Fitting a nanobody to an Mrr domain-containing protein

How does a binder cover a patch of leucine, valine, isoleucine and tyrosine when charged and polar side chains lie all around it? Nonpolar groups need a close fit, while polar ones need partners to replace the water they lose. That is the problem posed by this site, formed mostly of helices and strands, on a restriction endonuclease type IV Mrr domain-containing protein from unclassified Thermoplasmatales.

Target sequence: MYPFYQESELINPVSEYFKDKGYKVRYEIRIGFCRADIVAFKDEKTTAVELKLRDWKKAIVQAKNYQLGTNYVYIAIPLSRVYNFLRKAEHYIKNEGIGLLIINEKTLKVNKYINAKHSKKQIGNISFDAVNKKMFKPSKYKFL

Starting nanobody: EVQLVESGGGLVQAGGSLRLSCVASGIITNFDFLAWYRQPPGNERDWVATIFGDHLSYADSVKGRFTVSRDNAKNTLYLQMNSLEPEDTATYYCWDVENDIWGQGTLVTVSS

Modelled complex:
């Protein structure tokens, strides 16, 4: 069953999941060569989320790119799609330290299935403000 | 109305073994996507193992030591835990992912 037809339908459930945990969220944030669908912020902690209905390989490529610019990265997948995703991609996302959120399409509840690891590949992210000051890049690096 | 009840926790010496059980009660559908999680004292709940149809997967920290299995006739999920280490100390939870139902947990303490 496919109650979700477009990736945009995943935005609200995932946004509410983070807001309920005290995060603030931003949408379509450029990180490296891609735009992250959602970036959640709490204190100095940054988390990027890629929303995906299909094309798990592309989701992993995008998530690996976001690890250059945020502390944590998740892929969010609807429950109806998660079986095939796990069979093909679970090993890869665990090895890369990418987390997994599952969206129950019937209840709209979001659960964390795999914890993301803190990125070891960040470029200037621990000192995002310091790297931005050195680079003098304006708003597009504000959250890197 | 479905409930999950974990059992089999307790105190065990390092190197020992335990088998945890998670029994579903009530009328349940699609008891097929099941997972074990654990919450060490003072920490977040972490994934341990999953059985989803014929898909089995394990966290790296438990691979080779833990085995997840299911008895469909009894609506029971099992976690066989061998070669236990003090870092395995946690409250263990089962989760019916599709129905979004958690058990109340069973405590495992591994002493040196």
């Amino acid at each position: 069953m496919y109650p979700f037809y477009q990736e945009s339908e995943l935005i609200n459930p995932v946004s509410e999941y983070f807001k309920d945990k005290g995060y603030k969220v931003r949408y379509e944030i450029r990180i490296g060569f891609c735009r992250a669908d959602i970036v959640a912020f709490k204190d100095e902690k940054t988390t990027a989320v890629e929303l995906k209905l299909r094309d798990w390989k592309k989701a992993i490529v995008q998530a690996k790119n976001y690890q250059l610019g945020t502390n944590y990265v998740y892929i969010a997948i609807p429950l109806s799609r998660v079986y095939n995703f796990l069979r093909k991609a679970e090993h890869y996302i665990k090895n890369e330290g990418i987390g997994l959120l599952i969206i129950n399409e019937k209840t709209l509840k979001v659960n964390k299935y795999i914890n993301a690891k803190h990125s070891k590949k960040q470029i200037g992210n621990i000192s995002f403000d310091a790297v931005n000051k050195k680079m003098f890049k304006p708003s597009k690096y504000k959250f890197l | 109305e479905v409930q999950l009840v974990e059992s089999g926790g307790g105190l065990v010496q390092a190197g020992g073994s335990l088998r945890l059980s998670c029994v579903a009660s009530g009328i349940i559908t699609n008891f097929d996507f099941l997972a074990w999680y654990r919450q060490p004292p003072g920490n977040e709940r972490d994934w341990v193992a999953t059985i989803f149809g014929d898909h089995l997967s394990y966290a790296d920290s438990v691979k080779g030591r833990f085995t997840v299995s299911r008895d469909n006739a009894k609506n029971t999920l099992y976690l066989q835990m061998n070669s236990l280490e003090p870092e395995d100390t946690a409250t263990y939870y089962c989760w019916d992912v599709e129905n979004d139902i958690w058990g109340q947990g069973t405590l495992v303490t591994v002493s040196s």

Every structure and outcome here reflects a computational prediction of the interface rather than an experiment. Numbering runs sequentially along each chain, without an antibody scheme.

At the start, binder Phe33 in CDR1 rests against target Leu79, Val82, Leu86, Ile102 and Tyr113. CDR2 lines the helical stretch from target Tyr83 to Lys94, CDR3 reaches target Leu79, Lys109 and Asn111, and the framework makes polar contacts with target Lys112, Tyr113 and Asn115. Each round makes substitutions in the parent sequence, meaning the best nanobody so far, and is judged against it.

Round 1. What does G53R/E98K do?

Prediction: The variant outperforms the parent sequence in silico. In CDR2, Gly53 has no lasting contact, whereas Arg53 lies against target Tyr83. In CDR3, Lys98 touches target Leu79 just as Glu98 does. The added contact or the more positive charge may help, but the two substitutions cannot be credited separately. Both are carried forward.

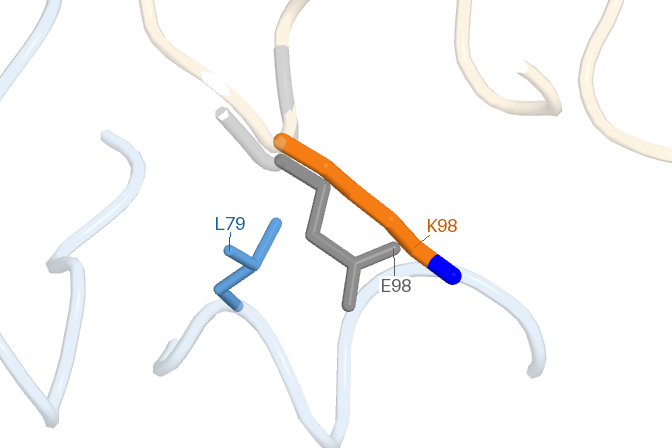
E98K beside target Leu79, with the old side chain in gray, the new one in orange and the target in blue. Dashes in these pictures mark polar contacts in a single prediction; the text counts only contacts that most of the models share.

Round 2. How does T29N/S57N fare?

Prediction: The predicted effect is negative, and the pair is dropped. CDR1 position 29 makes no stable contact with either side chain. In CDR2, Ser57 hydrogen bonds to target Glu90, while Asn57 instead bonds to and leans on target Lys94. The nanobody shifts, and its Phe33 leaves target Leu79 and Ile102 while gaining Tyr83.

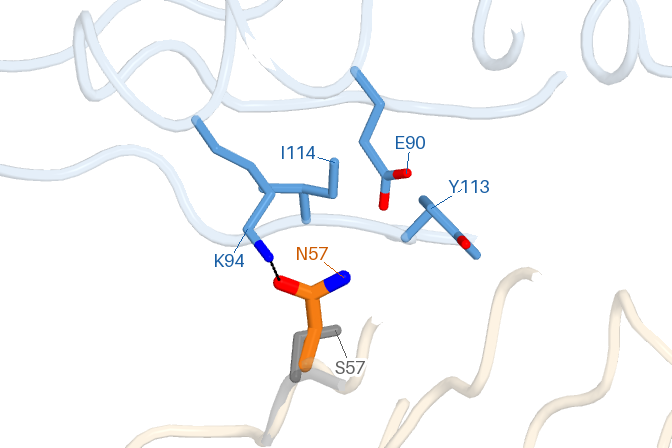
S57N with target Glu90, Lys94, Tyr113 and Ile114, the old binder overlaid on the new pose.

Round 3. What follows from F52I/H55F in CDR2?

Prediction: A large predicted loss follows, so the parent sequence stands. Binder Phe52 touches target Val82 and Tyr83, but Ile52 keeps only Tyr83. Binder His55 rests on target Leu86 and Arg87 and hydrogen bonds to Glu90. Phe55 touches Leu86 and Glu90, but its ring cannot form that bond. Either substitution could be responsible.

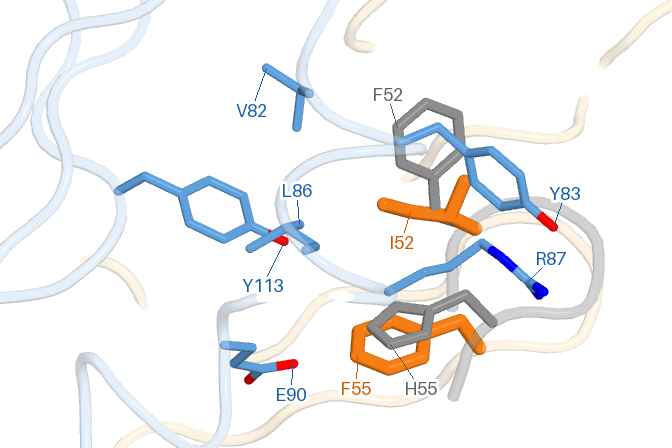
F52I/H55F with target Val82, Tyr83, Leu86, Arg87, Glu90 and Tyr113.

Round 4. What is the effect of V97I in CDR3?

Prediction: It is predicted to be strongly deleterious and is not kept. Binder Val97 only grazes target Leu79 and Ile102, yet with isoleucine the nanobody cannot be placed reliably. There may be no room for another carbon, although such light contacts do not explain so large an effect.

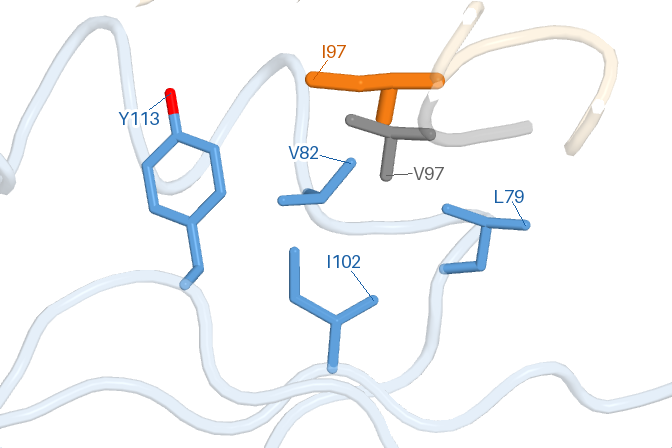
V97I near target Leu79, Val82, Ile102 and Tyr113.

Round 5. What does S57N do alone?

Prediction: The variant underperforms in silico and is set aside. Binder Asn57 retains the hydrogen bond to target Glu90 and adds one to Lys94. However, the pose shifts as in round 2, again taking binder Phe33 off target Leu79 and Ile102 and moving the bond from binder Tyr37 along the target backbone, from Tyr113 to Lys112. The extra hydrogen bond seems to come at the expense of the wider fit.

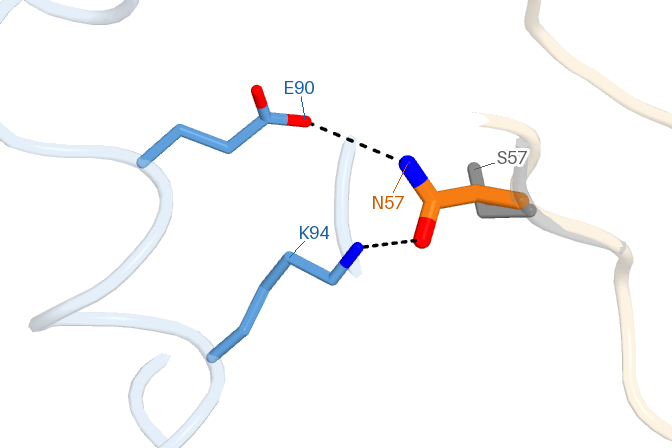
S57N with target Glu90 and Lys94, the old binder overlaid on the new pose.

Round 6. How does F52I fare alone?

Prediction: It gives a much poorer predicted binder, and Phe52 stays. Binder Ile52 touches target Tyr83 but not Val82. Elsewhere, binder Phe33 loses target Leu86 and Ile102, and binder Tyr37 loses its bond to the target Tyr113 backbone. A short, branched side chain probably cannot fill the ring's space. This substitution alone could account for round 3, leaving the effect of H55F unknown.

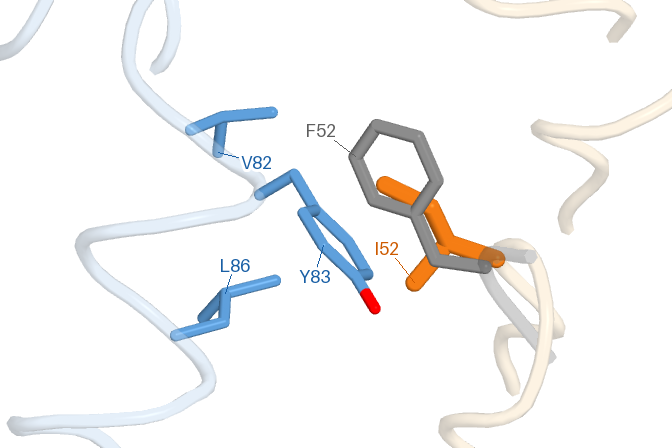
F52I beside target Val82, Tyr83 and Leu86.

Round 7. What happens with F33R/S57L?

Prediction: The predicted effect is strongly negative, and neither substitution is kept. No dependable arrangement emerges, so only the old contacts offer clues. Binder Arg33 would bring a charge into the nonpolar patch around target Val82 and Ile102, and binder Leu57 lacks the hydroxyl that bonds to target Glu90. Both are plausible costs.

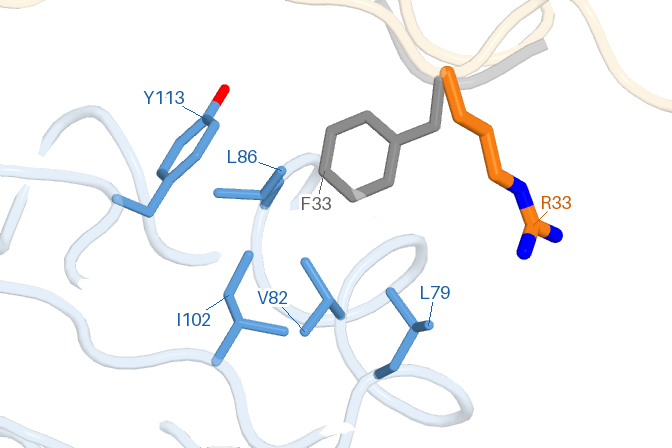
F33R with target Leu79, Val82, Leu86, Ile102 and Tyr113, the variant overlaid on the earlier pose.

Round 8. How does T50M/S57H compare with the parent sequence?

Prediction: It underperforms by a wide margin in silico and is dropped. In CDR2, Thr50 touches and hydrogen bonds to target Tyr113, while Ser57 bonds to target Glu90. With both small hydroxyl side chains enlarged, the nanobody's placement becomes uncertain. Crowding or lost hydrogen bonds at either position could be the cause.

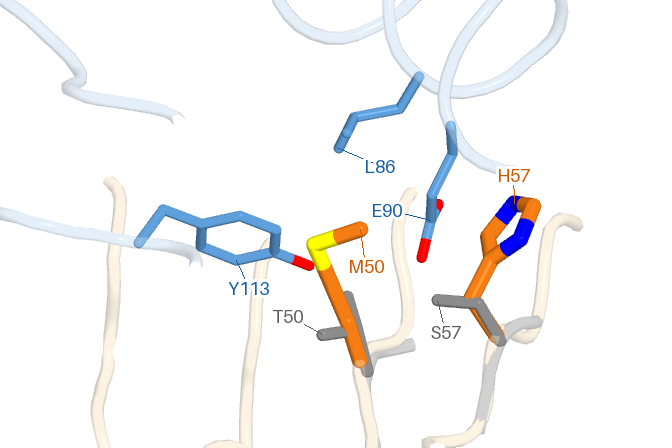
T50M/S57H with target Leu86, Glu90 and Tyr113, the variant overlaid on the earlier pose.

Round 9. What does F52M/D100N bring?

Prediction: It brings a large predicted loss and is not adopted. Binder Met52 keeps target Tyr83 but trades Val82 for Leu86. In CDR3, Asn100 preserves the hydrogen bond to target Asn111 but, being neutral, gives up the salt bridge from Asp100 to target Lys109. The missing ring and the missing charge may each contribute.

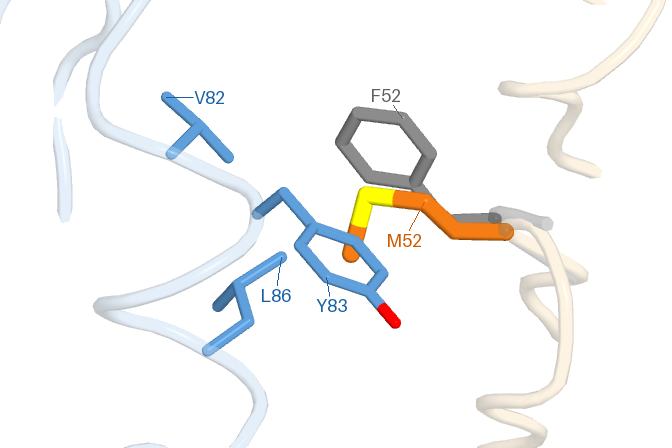
F52M beside target Val82, Tyr83 and Leu86.

Round 10. What is the effect of T50D?

Prediction: The substitution is predicted to be highly deleterious, so Thr50 remains. Threonine offers target Tyr113 both a hydroxyl and a small nonpolar surface, whereas the aspartate variant has no trustworthy pose. One likely reason is the cost of stripping water from a carboxylate to seat it against an aromatic ring.

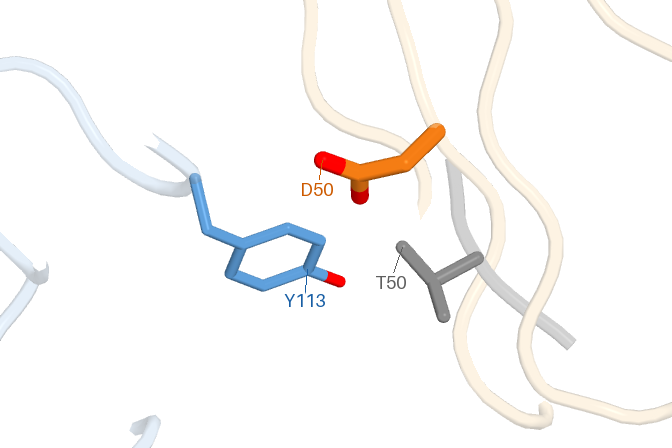
T50D beside target Tyr113.

Round 11. How does D100R fare?

Prediction: The result is a far poorer predicted binder, which is discarded. Binder Asp100 pairs with target Lys109 and hydrogen bonds to target Asn111. Arginine would put a long, positive side chain beside that lysine, and the complex is no longer modelled with confidence. Together with round 9, this suggests that the negative charge matters here.

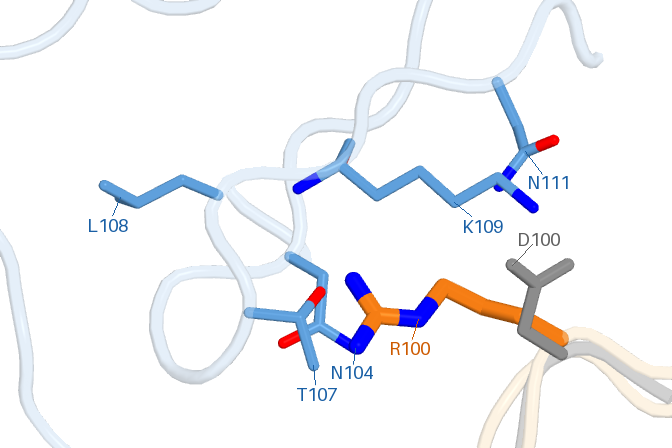
D100R with target Asn104, Thr107, Leu108, Lys109 and Asn111, the variant overlaid on the earlier pose.

Round 12. What happens with Y58F in CDR2?

Prediction: There is a predicted loss, and Tyr58 is retained. This position hydrogen bonds to target Lys94 through its backbone, so the bond survives removal of the hydroxyl. Binder Lys98 loses touch with target Leu79, while binder Tyr37 and Trp47 gain contact with target Tyr113. These changes do not clearly explain the outcome.

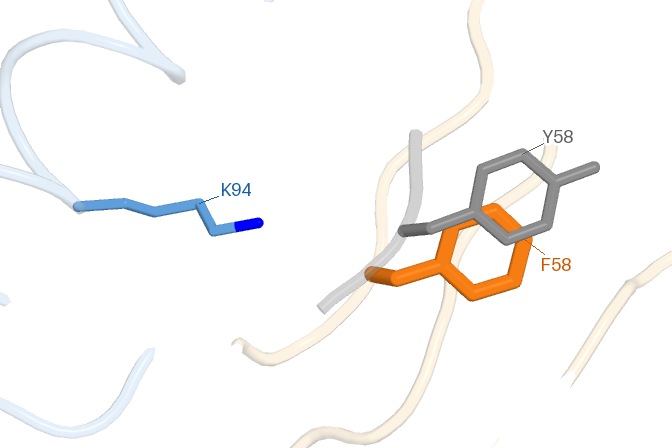
Y58F beside target Lys94.

Round 13. What follows from T50F/R53L?

Prediction: The predicted effect is sharply negative, leaving the parent sequence unchanged. The variant has no reliable placement. Binder Phe50 cannot reproduce threonine's hydrogen bond to target Tyr113, and Leu53 replaces the arginine lying against target Tyr83. Neither is isolated, but the methionine, aspartate and phenylalanine variants all fit a preference for a small, neutral hydroxyl side chain at position 50.

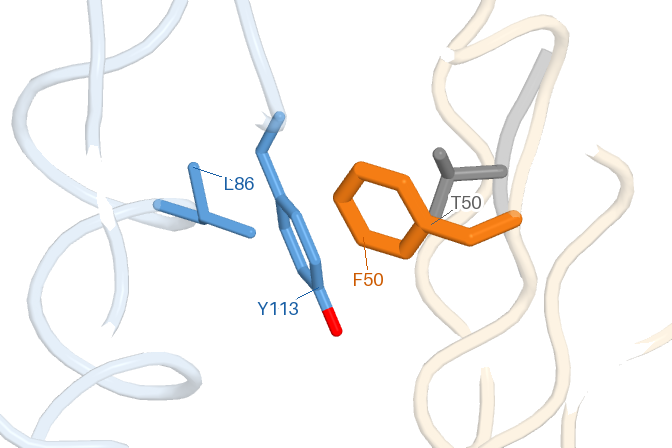
T50F near target Leu86 and Tyr113.

Round 14. How does F33M/H55R compare?

Prediction: This pair underperforms in silico and is not carried forward. Binder Arg55 stays against target Leu86 and Arg87 and forms a salt bridge with Glu90. Binder Met33, however, reaches only target Leu79 and Ile102, giving up Val82, Leu86 and Tyr113. The nanobody shifts, and its Tyr37 and Thr50 lose their hydrogen bonds to target Tyr113. Thinner coverage of the nonpolar patch may outweigh the salt bridge, though arginine could also drive the shift.

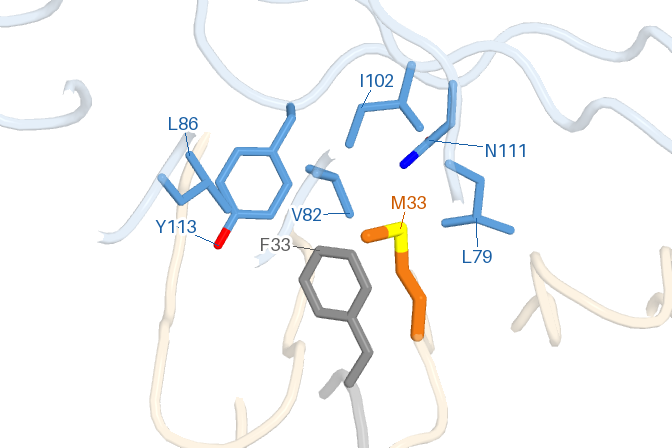
F33M with target Leu79, Val82, Leu86, Ile102, Asn111 and Tyr113.

Round 15. What does H55M do?

Prediction: It is predicted to be beneficial and joins the parent sequence. Binder Met55 gives up histidine's hydrogen bond to target Glu90, keeps Leu86 and Arg87, and adds Tyr83. Binder Tyr37 also settles against target Tyr113, although binder Phe33 loses target Leu86. A flexible, nonpolar side chain appears to follow this helical surface well enough to offset the missing bond.

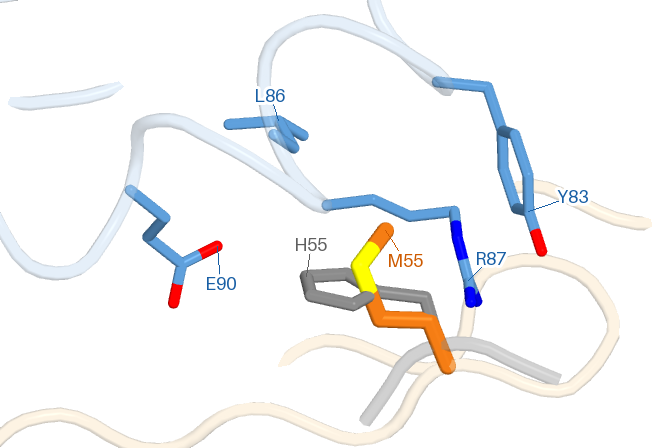
H55M with target Tyr83, Leu86, Arg87 and Glu90.

Round 16. What happens with R53W/D54I?

Prediction: The predicted loss is large, and the pair is dropped. In the parent sequence, Arg53 lies against target Tyr83, while Asp54 hydrogen bonds to that tyrosine and forms a salt bridge with target Arg87. Isoleucine can make neither polar contact, and tryptophan adds rigid bulk. The variant's pose is uncertain, and either substitution may be responsible.

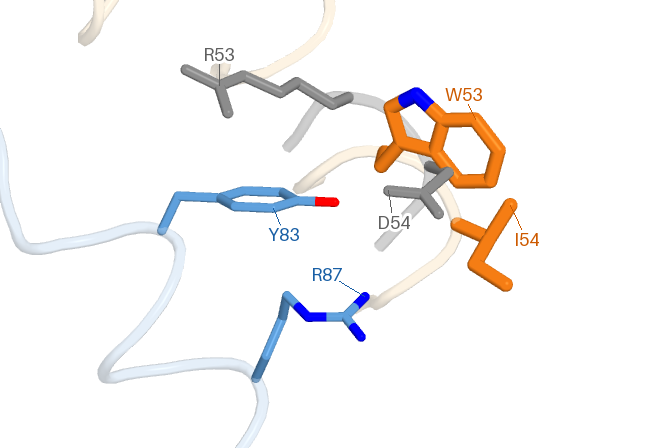
R53W/D54I near target Tyr83 and Arg87.

The best design overall carries G53R/H55M/E98K. It is a far better predicted binder than the starting nanobody, and its interface is modelled with confidence.

Final sequence: EVQLVESGGGLVQAGGSLRLSCVASGIITNFDFLAWYRQPPGNERDWVATIFRDMLSYADSVKGRFTVSRDNAKNTLYLQMNSLEPEDTATYYCWDVKNDIWGQGTLVTVSS

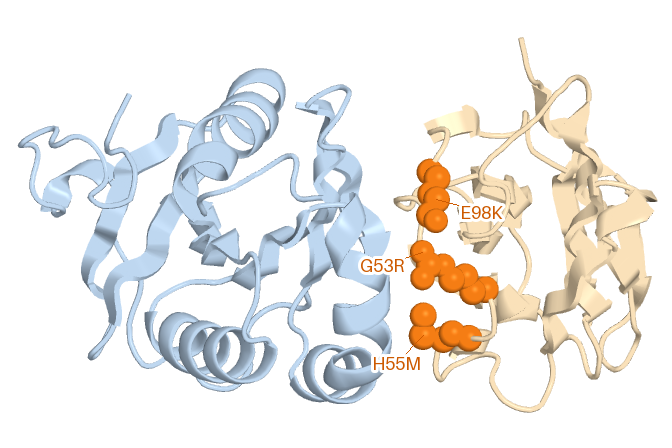
The whole final complex, with the target in pale blue, the binder in pale orange and the side chains changed by G53R/H55M/E98K as orange spheres.

For this target, the predictions favor close nonpolar contact supported by well-placed polar partners. They favor aromatic rings at binder position 33, over target Leu79, Val82, Ile102 and Tyr113, and at position 52, against target Val82 and Tyr83, although only position 52 is tested alone. Flexible Met55 suits the neighboring helical surface. Binder Arg53 and Lys98, against target Tyr83 and Leu79 respectively, are supported as a pair.

Around that center, the predictions favor small hydroxyl side chains, with binder Thr50 facing target Tyr113 and binder Ser57 facing target Glu90. They also favor keeping acidic residues at binder positions 100 and 54, opposite target Lys109 and Arg87, with the evidence firmer at 100. Binder Tyr58 and Val97 are best retained, since even conservative replacements bring predicted losses. The things to avoid are charge or bulk at position 50, a positive charge at 100, isoleucine at 52 or 97, and new polar contacts that come with a shift of binder Phe33 away from its nonpolar patch.